The starting design was a 116-residue nanobody directed at the bacterial ribonuclease VapC. Its poses, and every binding outcome described here, were computed rather than measured.

Target sequence: MFLVDTNVVSELIRPRPHLPVVRRLLSIDPALLFASEITRYELRFGAAIHPRSQDIWSRVESEILPLPTWLPVDEDVSLATADLCALLRKSGKPIEMPDALLAATARVHDLVLVTRNVRHFQNVPALAVENWFSGE

Starting nanobody: EVQLVESGGGQVETGGSLRLSCQASGSTSSIVVMAWFRQRPGKEREFVATISIIDDKITYGSSVKGRFTISRDNAKSTVYLQMNSLKPEDTAVYYCYAHAKGRKSWGQGTQVTVSS

This is the structural model for those sequences.
Amino acid sequence: MFLVDTNVVSELIRPRPHLPVVRRLLSIDPALLFASEITRYELRFGAAIHPRSQDIWSRVESEILPLPTWLPVDEDVSLATADLCALLRKSGKPIEMPDALLAATARVHDLVLVTRNVRHFQNVPALAVENWFSGE
Amino acid sequence: EVQLVESGGGQVETGGSLRLSCQASGSTSSIVVMAWFRQRPGKEREFVATISIIDDKITYGSSVKGRFTISRDNAKSTVYLQMNSLKPEDTAVYYCYAHAKGRKSWGQGTQVTVSS
Repeated sequence: MFLVDTNVVSELIRPRPHLPVVRRLLSIDPALLFASEITRYELRFGAAIHPRSQDIWSRVESEILPLPTWLPVDEDVSLATADLCALLRKSGKPIEMPDALLAATARVHDLVLVTRNVRHFQNVPALAVENWFSGE
Repeated sequence: EVQLVESGGGQVETGGSLRLSCQASGSTSSIVVMAWFRQRPGKEREFVATISIIDDKITYGSSVKGRFTISRDNAKSTVYLQMNSLKPEDTAVYYCYAHAKGRKSWGQGTQVTVSS
């Protein structure tokens, strides 16, 4: 059961993708692959600022959006995100809010977070993290 | 905790139809996704269909798209799999799956047998 971040799913539309990551994404059953609505925000924002915005968004819509189950930033996630941010701030190890949203979503849903940026989550308690780019 | 009970399996001839039901009980308000999987003889468990309880987004496995329809009854926490134009390769144990916050649940499975 996986929660994938923006960098991971973006491999599906990169000109020269990391093929092992793409194969793994496409081999996972759709019921077991999840993404946060914050990732949808990041995909839309990334396309919107690109010179070829319409082409990029069209590829996102056809190749990325249909693949995972999209998890909302709902009450449980919002409260868990706030608690995580407060915990890490009090310990002197603050986390960026988008990363806190991903981590909290993964914890609420008992998912393995898949990200290239494993160091961003090193201080998050009770979070399983994988990097599919490094071969684990 | 969520419990899942499948029903509606059985034997049918090629070209026939069956409707599977999966009734969820327990902490059903926490369910985010319900799905059907199957395990064909000598094969690993494979994805059949999923429905998001959040927005009703539906996805099908390529081998069943156009022949199978997943649906749900919100009032009864029940998910259905309508299986039409059945083929011998659809012979499998069909499992209901639910993903809830903090919990993953599988049904016991129901046998579907499609005769030539």

Numbering runs sequentially along each chain, without an antibody scheme. The nanobody's framework residues F37 and F47 lay against the target loop spanning D29 to A31. In CDR1, V33 touched target T69, while CDR2 met target P30, P66, P68 and P72. CDR3 covered target M1, F34, V108 and H109, and its lysines paired with target D74, D76 and D110.

## Variant 1

V to A at position 33, with K to Y at position 101, underperformed the starting design badly in silico. No reliable pose emerged. Alanine shortened the side chain facing target T69, and tyrosine removed the charge that had paired with target D74 and D76. Either could have been responsible.

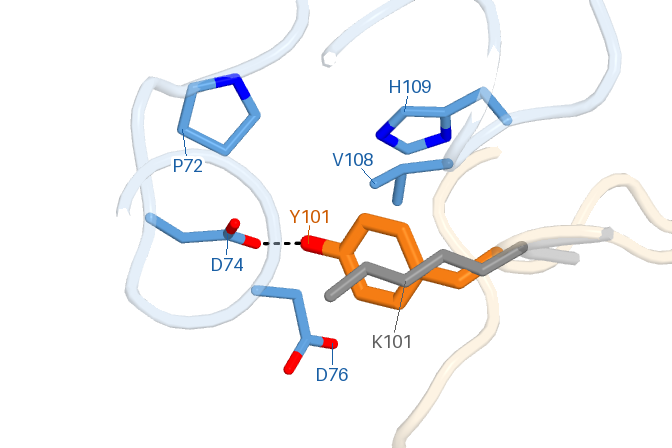
K to Y at position 101, old side chain gray and new orange, with target D74, D76, V108 and H109 in blue. Throughout, dashed lines are the polar contacts of just the one model drawn; a bond that most other predictions lack is treated as absent in the text.

## Variant 2

V to M at position 33 and H to F at position 99 left the score about level. Methionine touched target A31 instead of T69. Phenylalanine kept histidine's contacts with target F34 and H109 and added M1 and L111, suggesting that this site accepted another aromatic ring.

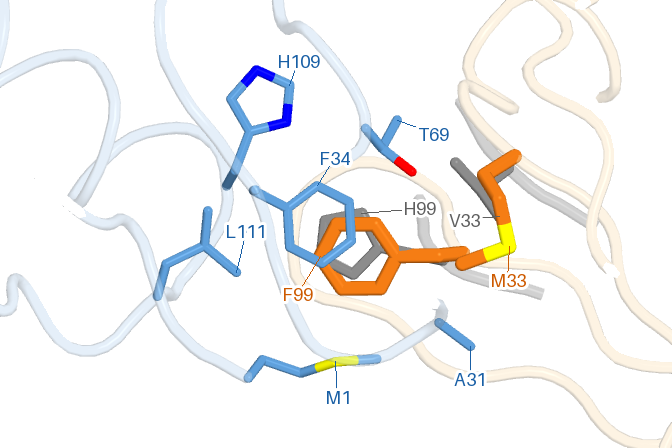
H to F at position 99 and V to M at position 33, near target A31, F34, T69 and H109.

## Variant 3

The combination of K to D at position 57, Y to F at position 97 and K to I at position 101 was far inferior by the score and could not be placed with confidence. Aspartate could not donate lysine's hydrogen bonds to the target backbone at P66 and P68, and isoleucine could not pair with target D74 and D76. The ring that had touched target M1 also lost its hydroxyl. These effects were not separable.

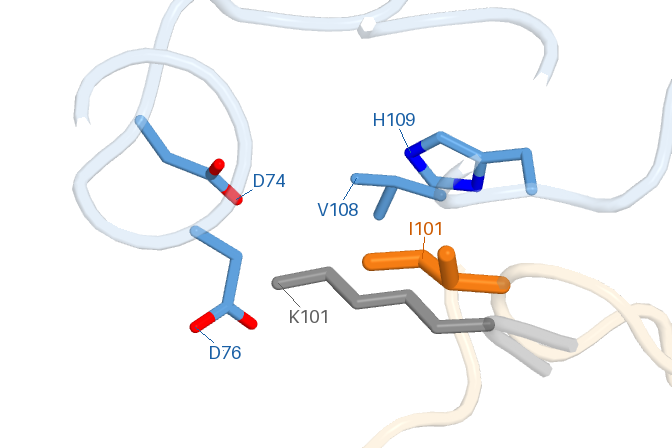
K to I at position 101, overlaid on the earlier pose beside target D74 and D76.

## Variant 4

T to M at position 50 roughly matched the incumbent, still the starting design. Threonine had grazed target A31, whereas methionine packed against both P30 and A31. The extra contact brought no predicted advantage.

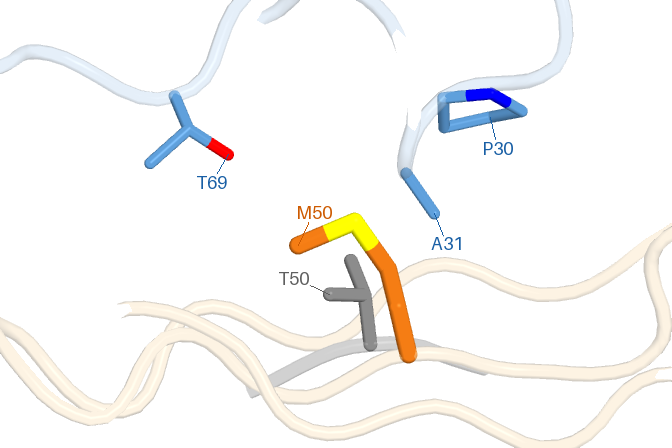
T to M at position 50, with target P30, A31 and T69.

## Variant 5

K to R at position 57 outperformed the incumbent in silico and replaced it. Arginine gave up lysine's backbone hydrogen bonds and only brushed target L65 through P68 and W70. Elsewhere, binder V32 and I54 gained contact with target L71, and binder V33 with target F34. The benefit may have come from this broader nonpolar packing.

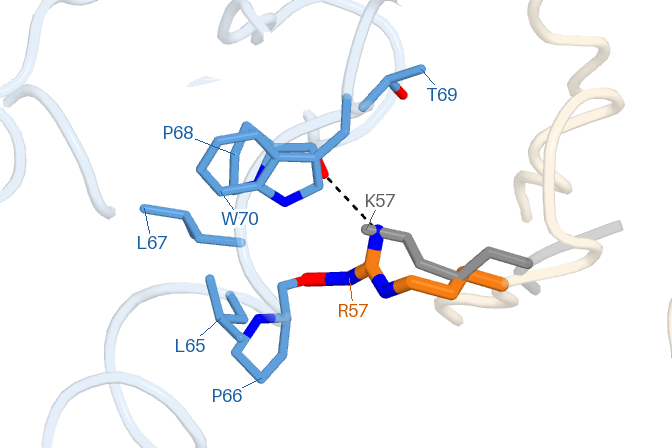
K to R at position 57, alongside target L65 through W70.

## Variant 6

With S to R at position 30, the design was superior by the score, and the edit was kept. Serine had made no stable contact from this CDR1 position. Arginine, long and positively charged, formed a salt bridge with target D76, which probably explained the gain.

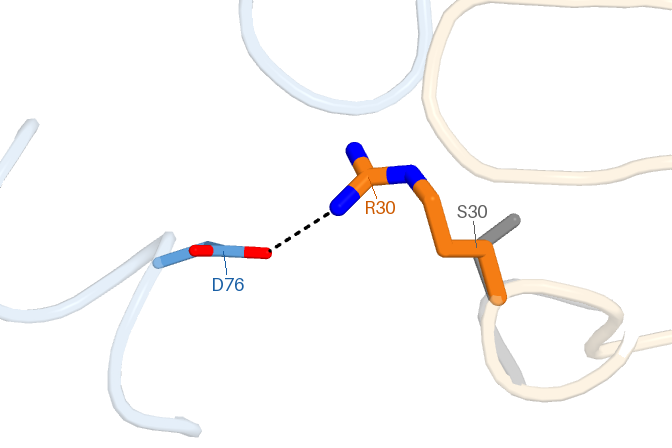
S to R at position 30, with target D76.

## Variant 7

H to N at position 99 underperformed by a wide margin in silico, leaving no dependable pose. In the incumbent, this CDR3 histidine packed against target F34 and H109 and hydrogen-bonded to the latter. Asparagine can also hydrogen-bond but lacks a ring. Since phenylalanine had been tolerated in variant 2, aromatic packing seemed the more important property.

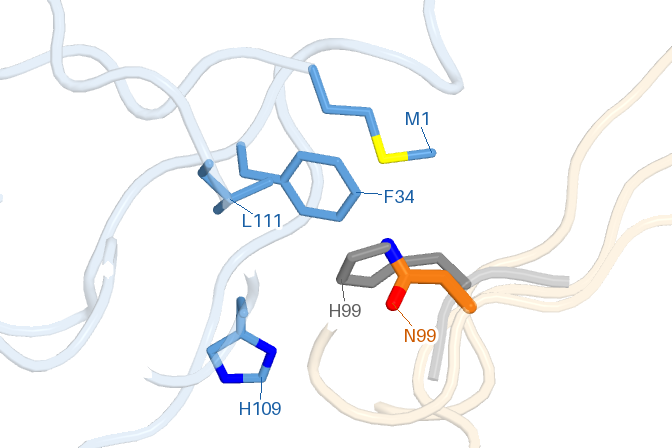
H to N at position 99, among target M1, F34, H109 and L111.

## Variant 8

V to I at position 33 proved inferior by the score. Isoleucine retained target T69 but exchanged F34 for A31. Binder T50 also lost target P30 and A31, and binder Y97 lost target L32. The larger branched side chain may have disturbed how its neighbours sat.

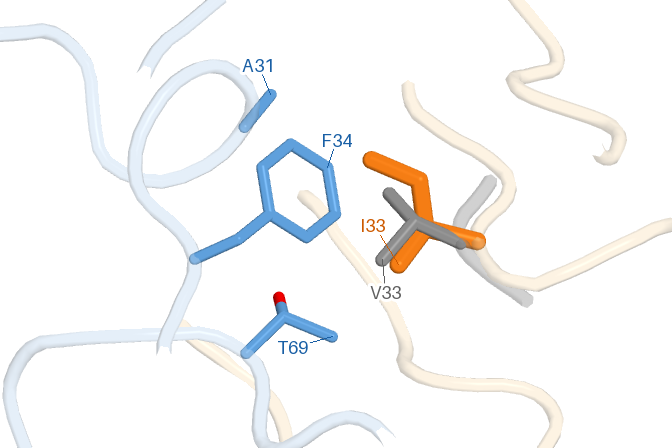
V to I at position 33, with target A31, F34 and T69.

## Variant 9

R to Q at position 57, together with K to R at position 104, outperformed the incumbent in silico, and both edits were carried forward. Glutamine kept the packing on target P66 and added a hydrogen bond to the P68 backbone. At position 104, lysine had by then touched only target M1, while arginine also formed a salt bridge with D110. Either polar contact could have helped.

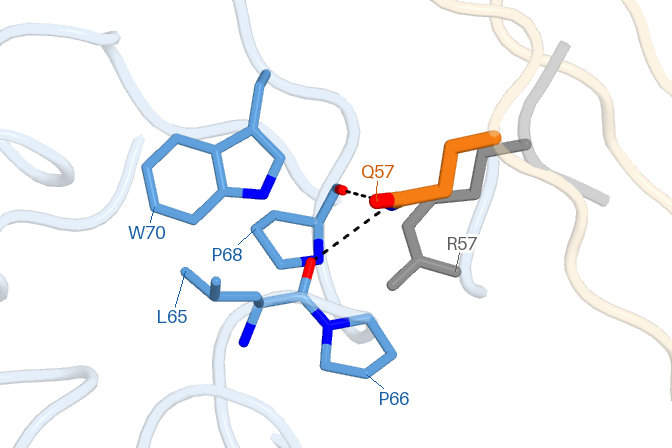
R to Q at position 57, with target L65, P66, P68 and W70.

## Variant 10

I to V at position 54 and D to E at position 55 made the design markedly inferior by the score. The shorter valine lost isoleucine's packing on target L71 and P72. Aspartate had hardly reached target R40; glutamate formed a salt bridge with it but also approached the like-charged target E37. Binder Q57 lost target P66 as well. Lost packing and repulsion plausibly outweighed the new bridge.

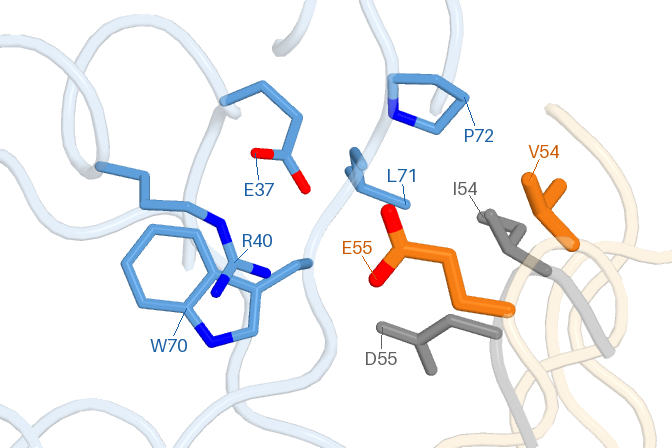
I to V at position 54 and D to E at position 55, near target E37, R40, L71 and P72.

## Variant 11

Three CDR2 edits, I to F at position 53, D to G at position 56 and Q to R at position 57, performed on a par with the incumbent in silico. Positions 53 and 56 made no lasting target contact before or after. Arginine lost glutamine's hydrogen bond to target P68 and merely skimmed L65 and P66, at no evident net cost.

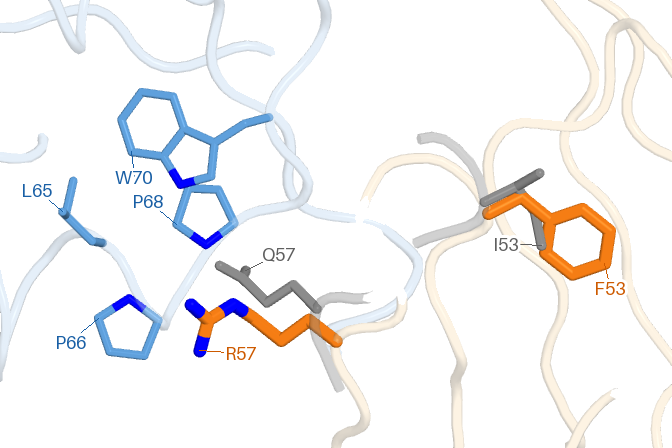
Q to R at position 57 and I to F at position 53, with target L65, P66 and P68.

## Variant 12

S to H at position 52 plus H to M at position 99 underperformed heavily in silico, with no trustworthy pose. Position 52, which had just reached target T69, became bulkier. Position 99 lost both its ring and its means of hydrogen-bonding to target H109. Neither edit could be blamed alone.

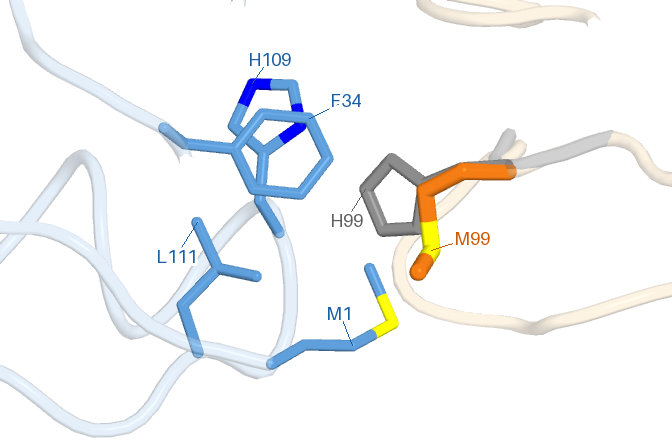
H to M at position 99, overlaid on the earlier pose among target M1, F34 and H109.

## Variant 13

By the score, Q to L at position 57 was far inferior. Leucine still packed on target P66 but could not hydrogen-bond to the P68 backbone, and binder K101 lost target V108. Arginine had managed without that bond, so the likelier problem was a wholly nonpolar side chain beside polar backbone groups.

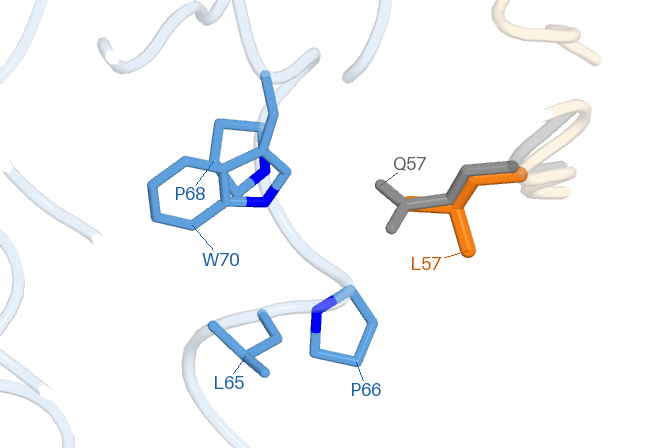
Q to L at position 57, next to target P66 and P68.

## Variant 14

D to G at position 56 with Q to R at position 57 scored about even with the incumbent. Position 56 remained out of contact. Arginine kept target P66, dropped the P68 hydrogen bond and neared the like-charged target R40, while binder R104 gained a hydrogen bond to the target H109 backbone. These shifts may have cancelled.

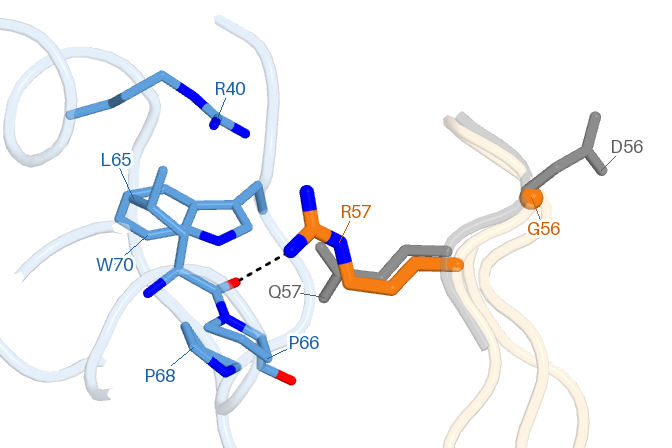
Q to R at position 57 and D to G at position 56, with target R40, P66 and P68.

## Variant 15

H to D at position 99 and R to T at position 104 underperformed severely in silico, and the pose became uncertain. Aspartate replaced the ring against target M1, F34 and H109 with a negative charge, while threonine could not supply the salt bridge to target D110. Both losses could have contributed.

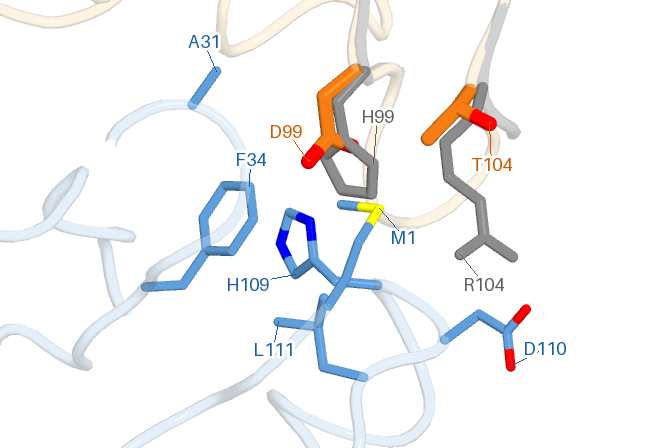
H to D at position 99 and R to T at position 104, overlaid on the earlier pose near target F34, H109 and D110.

## Variant 16

T to D at position 50, I to L at position 54 and D to Y at position 55 gave a design much inferior by the score, without a credible pose. The edits put a charge where threonine had packed on target P30 and A31, reshaped the side chain on target L71 and P72, and added bulk near target R40. Their individual costs remained unknown.

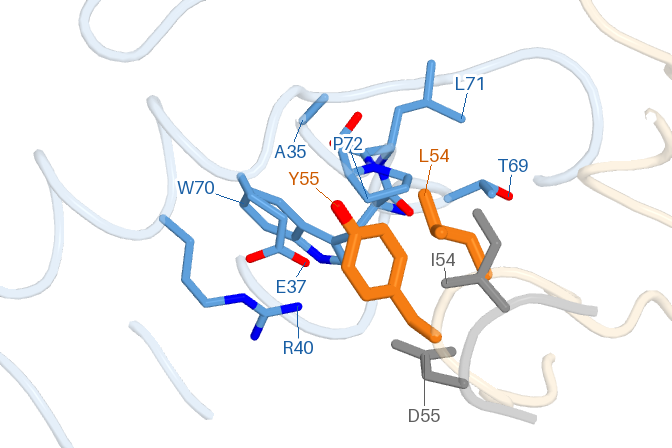
I to L at position 54 and D to Y at position 55, overlaid on the earlier pose near target R40, L71 and P72.

## Variant 17

I to F at position 53, Q to K at position 57 and G to P at position 102 together outperformed the incumbent in silico and were all retained. Lysine hydrogen-bonded to the target backbone at P66 as well as P68. Position 53 stayed clear of the target. Proline, like glycine, lightly touched target V108 through D110, though it may have stiffened CDR3. Binder R104 gained a hydrogen bond to the target H109 backbone, while binder V32 and K101 lost target L71 and V108, respectively. No single edit could be credited.

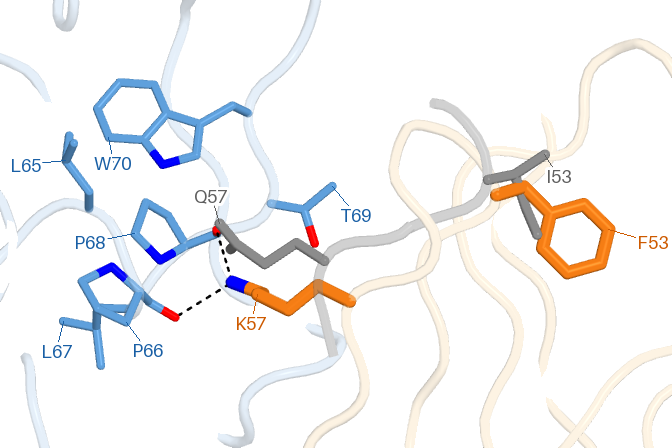
Q to K at position 57 and I to F at position 53, with target P66 through W70.

## Variant 18

S to F at position 52 was inferior by a large margin on the score and yielded no reliable pose. Serine had only grazed target T69. Together with the histidine in variant 12, this suggested little room for a ring there.

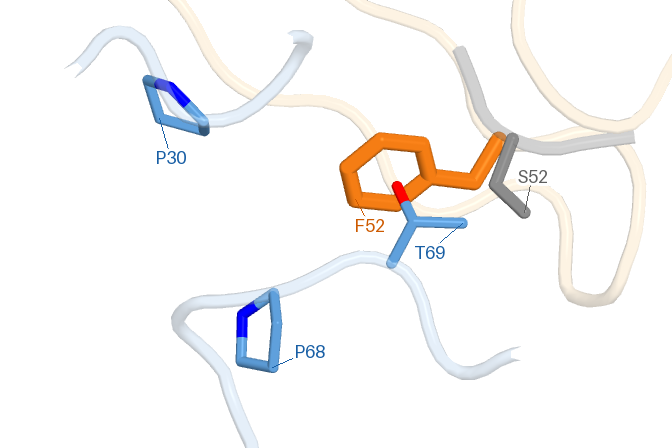
S to F at position 52, with target P30, P68 and T69.

## What the predictions favored

Variant 17 was the best design, far superior to the start by the score and confidently posed. It carried R30, F53, P102 and R104, with position 57 back at lysine.

Final nanobody: EVQLVESGGGQVETGGSLRLSCQASGSTSRIVVMAWFRQRPGKEREFVATISFIDDKITYGSSVKGRFTISRDNAKSTVYLQMNSLKPEDTAVYYCYAHAKPRRSWGQGTQVTVSS

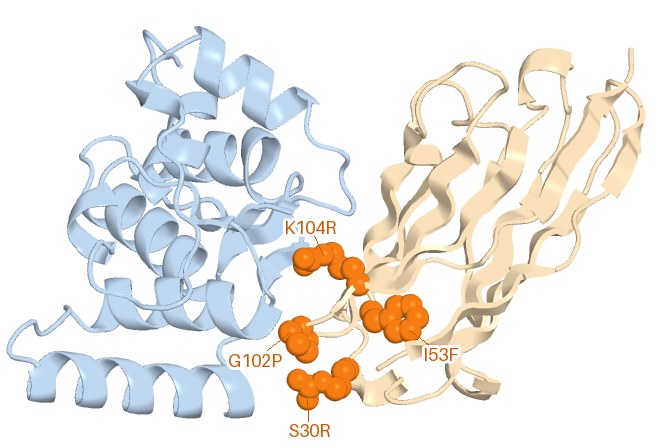
The final complex, target pale blue and binder pale orange, with side chains that differ from the start as orange spheres.

The predictions favored long, positive binder side chains facing the target's aspartates: R30 and K101 at D76, K101 also at D74, and R104 at D110. They favored an aromatic ring at binder position 99 against target F34 and H109, and a long polar side chain at position 57 beside target P66 and P68. Packing came from binder V33 on target F34 and T69, I54 on target L71 and P72, and F37, F47 and T50 on the target's D29 to A31 loop.

The clearest edits to avoid were asparagine at binder position 99, leucine at 57, phenylalanine at 52 and isoleucine at 33. Evidence from combined edits also argued, less firmly, against removing the charge at 101 or 104, altering I54, or placing an acid near target E37 or P30.